Student: What are the two sequences?

Tutor: The target is a DUF4097 domain-containing protein from Eggerthellaceae: MRRCTAVCAAASLERFVLEAASGEYGIDGADAILCEKMELDVASGSVSVSQMSVIDLELSLASGNVAYEGSVAKTLRIDQASGEFRLGQCSPAPETIAGSLASGHIILELPADTALKANVNKTSGNFTNDFAESAGDSSQPCDLSFDIISGNLEVLGVE

The starting design is a 77-residue minibinder: MPRFEIEIWVDGELVAELEIDSPDPTIDIDPPANPPLRIFARQLDDDPDNRLTIRLRPGPERYVRPSGGPDIVIRDR

Co-folded model of the target and the binder:
């Protein structure tokens, strides 16, 4: 049996969809799966994802809590009506983060060396950004585009 | 009364329908490379301390089958 990493995965999954109507769920990739596209549709409750390598991640969160700890190589899309979403242990940062926040909280923990380019439109609520404006860096670029109706978007640099 | 109800779909076909009466079950799934894997999940009781874990783990062969074979292992934590 071959040991898999995000770079040299021995197993792949083209598309994984979880539709959680209610309840408390964990998804554990065991650092053994490369998933090309993952979709999380959460109506209520909680979903936590760990040890997962994904190219494209799409989240629809009506209410409740979602925590994703793993890689998202290219695109993170978040459509959040309410509740809380947290991205952690994502290294390198996704190339693109896009979405909308009607209410609640989104917390994005990105590597401190991320070259973040943020374009956020805000009707109400707060956008907190740890990253200095840095264009033209040779570090990992990340384009962030968000619409905030209400609520809080926090982008934190982590080591 | 079961605590979790789960449907597992592969390529638009329902391959498993599980009713689980355990407070902290773990389901091991060896997912197919193709076609898409889709899971519908619902908690039937209202105890927020109960949690269903879905663990995606490769095997030497892929064992999520349309006929609902023994490729899905339920564990109680």
């Amino acid at each position: 049996m071959r040991r898999c990493t995000a770079v040299c995965a021995a197993a792949s999954l083209e598309r994984f969809v979880l539709e959680a109507a209610s309840g408390e769920y964990g998804i554990d990739g065991a650092d053994a799966i490369l998933c090309e596209k993952m979709e999380l549709d959460v109506a209520s409750g909680s979903v936590s994802v760990s040890q997962m390598s994904v190219i494209d991640l799409e989240l629809s969160l009506a209410s409740g809590n979602v925590a994703y700890e793993g890689s998202v190589a290219k695109t993170l899309r978040i459509d959040q009506a309410s509740g809380e979403f947290r991205l952690g242990q994502c290294s390198p940062a996704p190339e693109t983060i896009a979405g909308s926040l009607a209410s609640g909280h989104i917390i994005l923990e990105l590597p401190a060396d991320t070259a973040l380019k943020a374009n956020v439109n805000k009707t109400s609520g707060n956008f907190t950004n740890d990253f200095a404006e840095s264009a033209g860096d040779s570090s990992q670029p990340c384009d962030l585009s968000f619409d905030i109706i209400s609520g809080n978007l926090e982008v934190l640099g982590v080591e | 009364m079961p605590r979790f109800e789960i449907e597992i779909w592969v390529d638009g076909e329902l391959v498993a329908e599980l009713e689980i009466d355990s407070p902290d079950p773990t389901i091991d799934i060896d997912p197919p490379a193709n076609p898409p894997l889709r899971i519908f999940a619902r908690q039937l009781d209202d105890d927020p301390d109960n949690r269903l874990t879905i663990r995606l783990r490769p095997g030497p062969e892929r064992y999520v089958r349309p006929s609902g074979g023994p490729d899905i292992v339920i564990r109680d934590r």

Student: Where do they meet?

Tutor: Mainly along two stretches of the target, Arg15 to Ala21 and Glu24 to Asp28, which form backbone hydrogen bonds with the binder's fourth and fifth strands, respectively. Every structure and binding outcome here is predicted by computation rather than measured. Each variant is compared with the parent, the best design so far.

Student: What happens with Ala41→Glu and Arg55→Gln in the binder?

Tutor: Predicted affinity is far lower, and the variant has no reliable pose. In the parent, Ala41 lies against target Tyr25 while its backbone pairs with Glu19 and Ala21, and Arg55 rests on target Asp28. Glutamate may be too large and charged for that spot, though either substitution could be responsible.

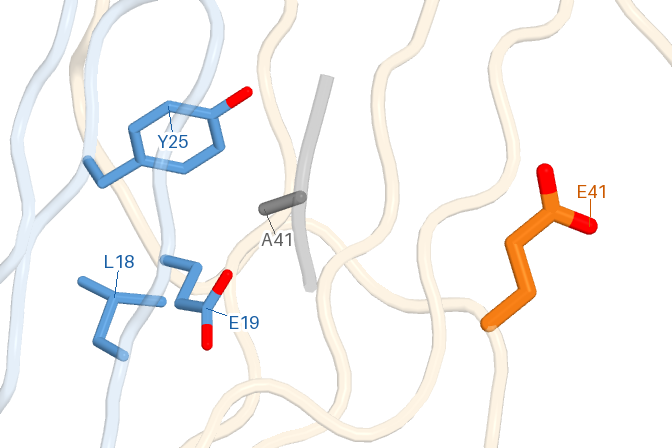
Ala41→Glu is overlaid on the parent's pose near target Leu18, Glu19 and Tyr25, with the old side chain gray, the new one orange and target residues blue. The close-ups each come from a single predicted structure, whose polar contacts are dashed; the text counts only contacts that most of the models share.

Student: And Pro48→Tyr, Ile54→His and Arg62→Tyr?

Tutor: Computed binding drops sharply, leaving no dependable placement. Binder Pro48 and Arg62 only graze the target, whereas Ile54 pairs its backbone with target Gly26 and Asp28. A polar ring within that strand is the likeliest suspect.

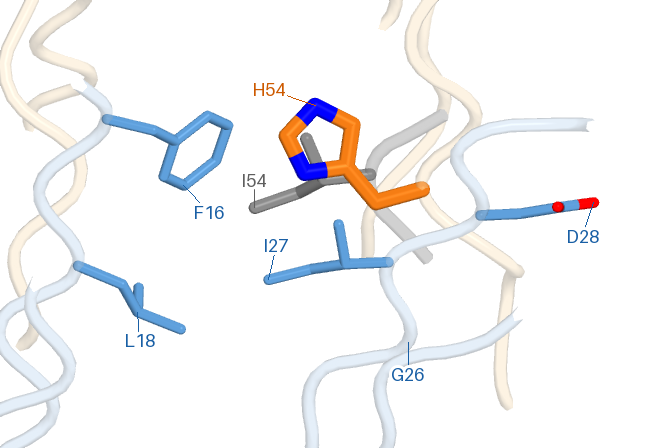
Ile54→His is shown with target Phe16, Leu18, Gly26, Ile27 and Asp28.

Student: How about Phe4→Trp, Leu52→His and Leu56→Phe?

Tutor: This is expected to be a much weaker binder, with an uncertain pose. The parent's Phe4 and Leu52 both contact target Tyr25, and Leu56 meets target Phe16 and Met52. All three become bulkier, so crowding is plausible, but its location is unclear.

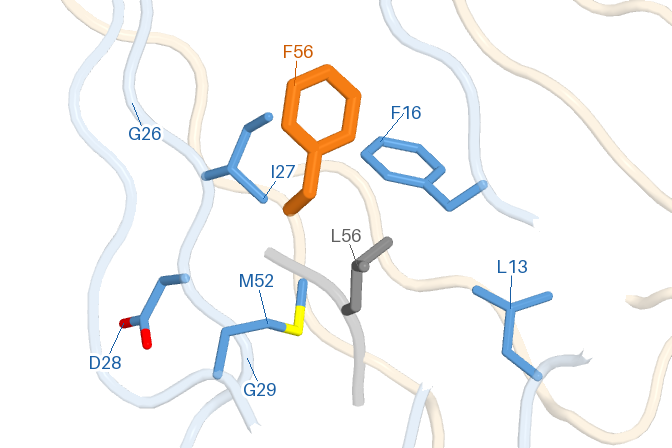
Leu56→Phe is overlaid on the parent's pose among target residues including Leu13, Phe16 and Met52.

Student: What do Ala33→Gly, Ile39→Trp and Ile54→Val do?

Tutor: They are predicted to weaken binding greatly, and no convincing complex forms. Binder Ile39 normally sits against target Phe16 and Leu18, where tryptophan may not fit. Glycine could also loosen the loop where Ala33 bonds to target Glu14, and valine shortens a residue in the paired fifth strand.

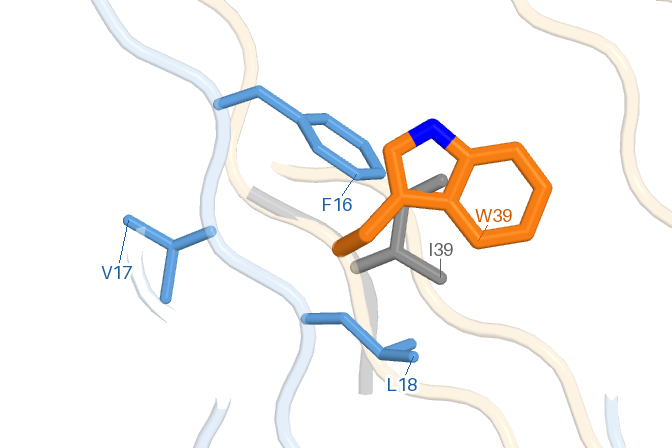
Ile39→Trp is overlaid on the parent's pose beside target Phe16, Val17 and Leu18.

Student: Suppose Phe4→Leu comes with Leu52→Phe.

Tutor: Computed binding goes far down, with no trustworthy arrangement. The binder merely swaps two hydrophobic side chains that touch target Tyr25, which suggests that shape matters there as well as hydrophobicity.

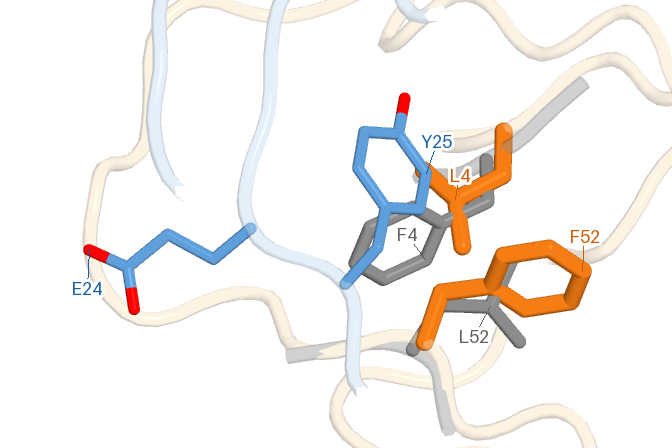
Leu52→Phe and Phe4→Leu appear with target Glu24 and Tyr25.

Student: What about Ile39→Lys and Arg51→Leu?

Tutor: Predicted affinity is much lower, and the pose is unresolved. Lysine would bring a charge to the target's hydrophobic Phe16 and Leu18. Leucine cannot make the hydrogen bonds that binder Arg51 offers to target Ser48 and the Tyr25 backbone. Either might be costly.

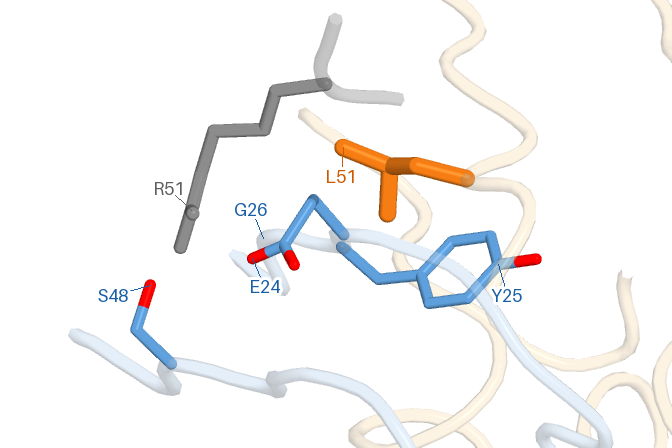
Arg51→Leu is overlaid on the parent's pose near target Glu24, Tyr25, Gly26 and Ser48.

Student: And Ala33→Asp with Leu52→Pro?

Tutor: The pair is predicted to diminish binding severely, with no settled pose. Binder Leu52 pairs its backbone with target Glu24 and Gly26, and proline lacks the amide hydrogen such pairing uses. Aspartate may also be repelled by target Glu14.

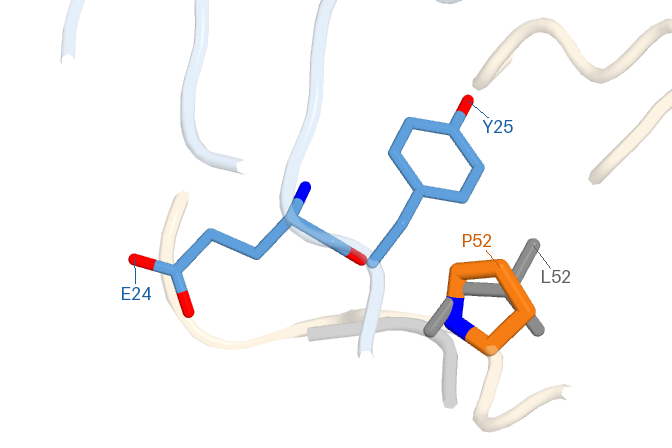
Leu52→Pro is shown beside target Glu24 and Tyr25.

Student: What comes of Pro35→Ala, Phe40→Arg and Leu52→Ile?

Tutor: They are predicted to boost binding greatly, and this variant becomes the parent. Binder Phe40 only lay against target Glu19, while Arg40 also forms a salt bridge with it. Ile52 keeps leucine's backbone bonds and Tyr25 contact, and its branched shape generally suits strands. Ala35 just brushes target Leu13 and Glu14.

Elsewhere, binder Arg51 gains a salt bridge to target Glu24 and Ile54 reaches Ile27, while some hydrogen bonds disappear, including Ala33's to Glu14. Better charge matching is a plausible explanation, but no substitution is isolated.

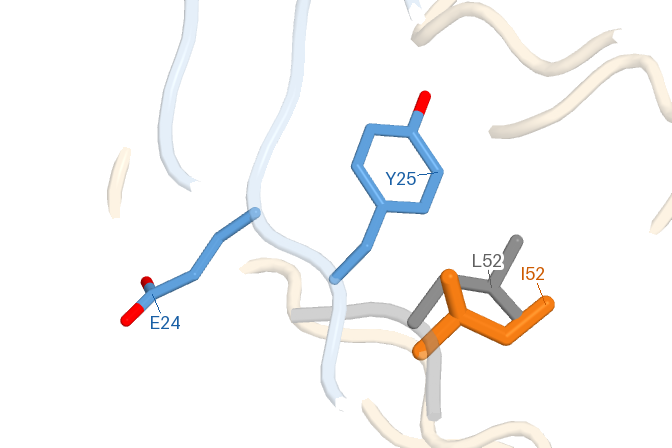
Leu52→Ile is shown beside target Glu24 and Tyr25.

Student: On that parent, how do Ile39→Pro and Arg42→Gln fare?

Tutor: Computed binding falls steeply, and the binder has no reliable placement. Proline would probably interrupt Ile39's backbone pairing with target Val17 and Glu19. Binder Arg42 contacts target Ala21 and bonds to Tyr25 through its backbone, so its replacement may contribute too.

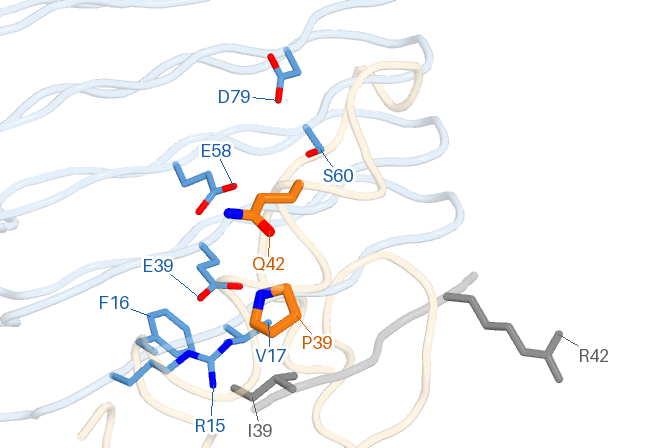
Ile39→Pro and Arg42→Gln are overlaid on the parent's pose, with target residues including Arg15, Phe16 and Val17.

Student: What about Leu56→Phe with Tyr63→Met?

Tutor: Predicted affinity is about the same, so the parent stays. Binder Phe56 retains leucine's contacts with target Phe16, Ile33 and Met52 and adds Leu13, while position 63 has no lasting contact either way. This patch apparently accepts a ring, hinting that the earlier loss with Phe56 came from its companion substitutions, although the parent differed.

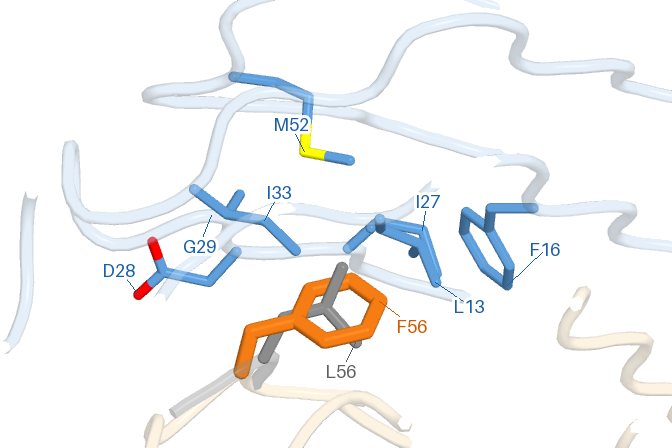
Leu56→Phe is shown among target residues including Leu13, Phe16, Ile33 and Met52.

Student: And Ala41→Lys, Ile52→Gln and Pro58→Trp?

Tutor: That variant is expected to be a far weaker binder, with no credible pose. Binder Ala41 and Ile52 both touch target Tyr25, which would now face long polar side chains. Tryptophan might also crowd Pro58's place by target Ala32 and Ile33.

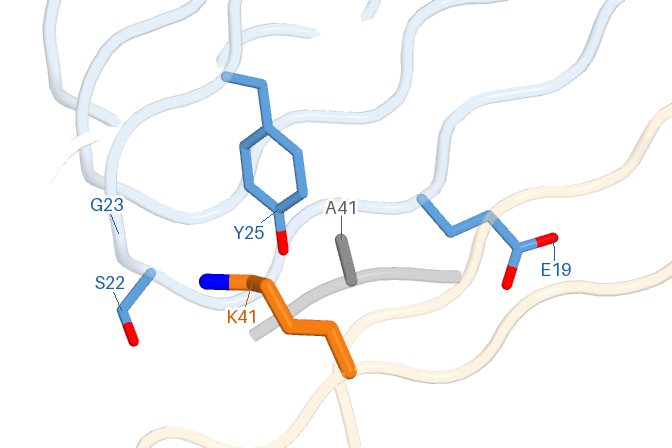
Ala41→Lys is shown near target Glu19, Ser22, Gly23 and Tyr25.

Student: What follows from Pro31→Asp, Arg38→Lys and Pro48→Leu?

Tutor: Computed binding goes down. Binder Lys38 preserves the salt bridge to target Glu19, and Leu48 still only skims Glu24. Asp31, however, gives up proline's contacts with target Leu13 and Ile33, perhaps because a charge suits them poorly. Binder Arg51 also loses its salt bridge, and Ile54 its Ile27 contact.

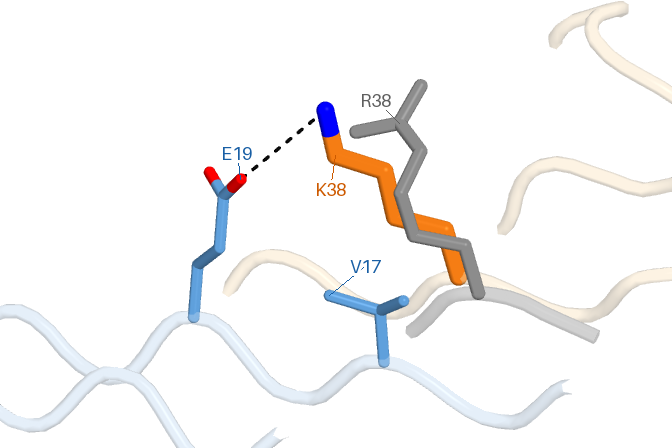
Arg38→Lys is shown with target Val17 and Glu19.

Student: How about the binder's Asp24→Glu and Pro36→Val?

Tutor: They are predicted to strengthen binding, and both are carried into a new parent. Binder position 24 has no persistent target contact before or after. Val36 touches target Glu14 as well as proline's partner, Arg15. Nearby, binder Asn34 gains backbone pairing with target Ser12, and Ala35 with Glu14 and Arg15, although Pro32 leaves Leu13. Replacing proline probably lets the strand pairing extend, but valine is not tested alone.

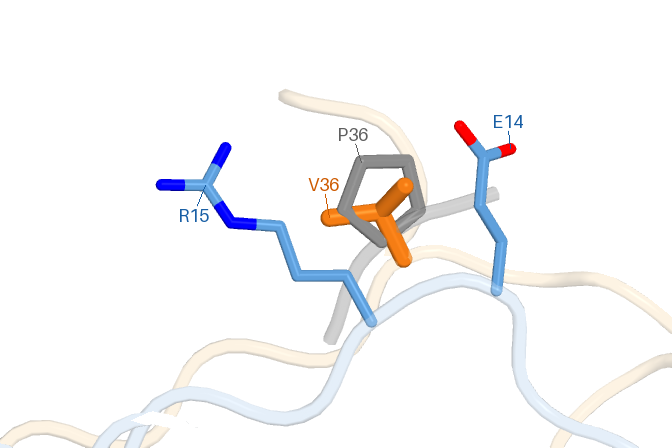
Pro36→Val is shown beside target Glu14 and Arg15.

Student: What do Asp30→Ser, Asn34→Gly and Pro58→Leu change?

Tutor: Computed binding is essentially unchanged, and the parent is kept. Binder position 30 stays out of steady contact. Gly34 keeps the backbone bond to target Ser12 but loses asparagine's additional hydrogen bond, and Leu58 trades target Ala32 for Asp31 and Ile33. These positions seem tolerant, unless the effects cancel.

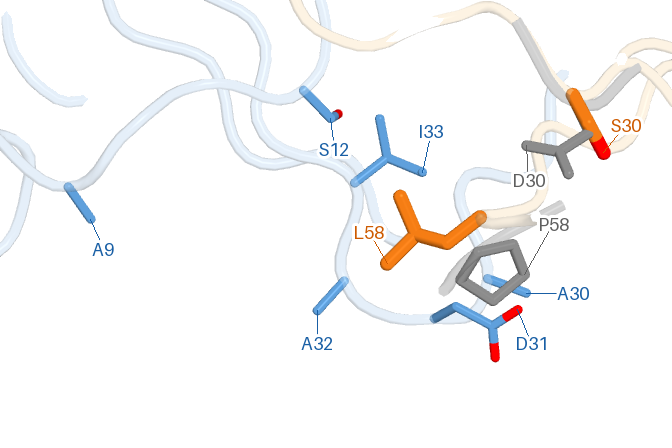
Pro58→Leu and Asp30→Ser appear with target residues including Ser12, Asp31, Ala32 and Ile33.

Student: And Ala35→Val, Leu37→Phe and Arg42→Tyr?

Tutor: Predicted affinity is far lower. Binder Val35 and Phe37 preserve their backbone pairing, and Phe37 still meets target Leu13 and Phe16. Tyr42, though, only grazes target Ala21 and Tyr25, losing the hydrogen bond to the latter. Neighboring Gln43 loses its bonds to target Ser22, and Val36 its contact with Glu14. The far end of the fourth strand may be lifting away, though the cause is not isolated.

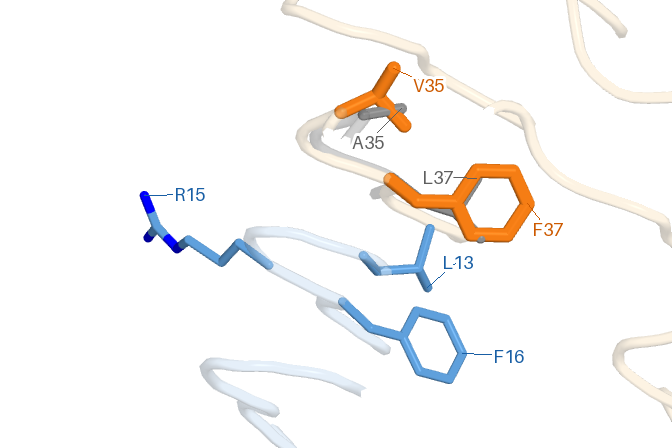
Leu37→Phe and Ala35→Val are shown with target Leu13, Arg15 and Phe16.

Student: What about Ala35→Val with Arg38→Tyr and Ile52→Glu?

Tutor: These are predicted to diminish binding greatly, and the pose shifts. Binder Glu52 loses isoleucine's backbone pairing and its contact with target Tyr25, possibly through repulsion from target Glu24. Tyr38 replaces the salt bridge to target Glu19 with a hydrogen bond, Val35 no longer pairs with Arg15, and Arg51 lets go of Glu24 and Ser48. Both binder strands are disturbed, so the blame may be shared.

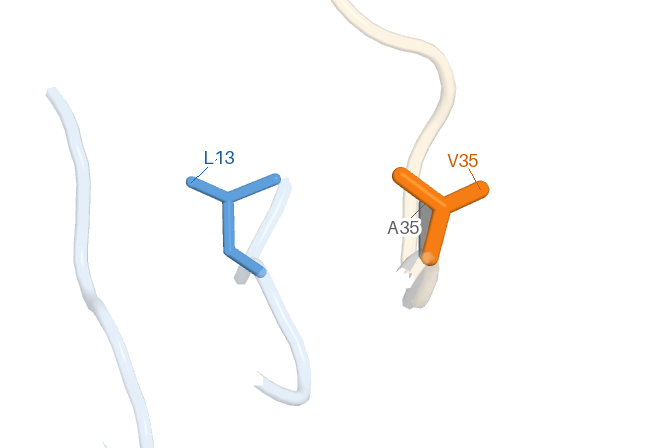
Ala35→Val is shown near target Leu13.

Student: Which design is best overall?

Tutor: The one combining Asp24→Glu, Pro35→Ala, Pro36→Val, Phe40→Arg and Leu52→Ile. It has a confidently modelled interface and is expected to be a much stronger binder than the starting design.

Its sequence is: MPRFEIEIWVDGELVAELEIDSPEPTIDIDPPANAVLRIRARQLDDDPDNRITIRLRPGPERYVRPSGGPDIVIRDR

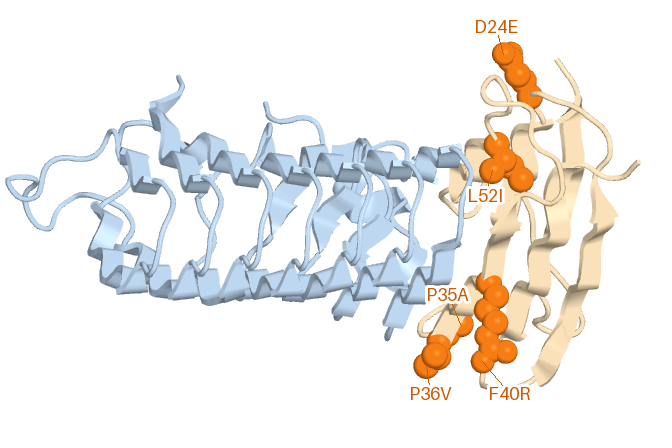
The final complex shows the target in pale blue and the binder in pale orange, with side chains that differ from the start as orange spheres.

Student: So what does this target want from a binder?

Tutor: The predictions favor two strands that pair with its backbone, one along target Ser12 to Ser22 and one along Glu24 to Asp28. They favor hydrophobic side chains of suitable size: binder Leu37, Ile39 and leucine or phenylalanine at 56 around target Phe16, Ile54 against Ile27, Pro31 against Leu13, and Phe4, a small Ala41 and Ile52 around Tyr25. Positive charges at binder 38 and 40 suit target Glu19, Arg51 suits Glu24 and Ser48, and Arg42 and Gln43 hold the strand's end near Ala21 and Ser22.

Since the substitutions come in groups, the warnings are inferences. The predictions disfavor proline within the paired strands, charged residues at binder 31, 39, 41 or 52, large rings at 39 or 52, and polar side chains at 52 or 54.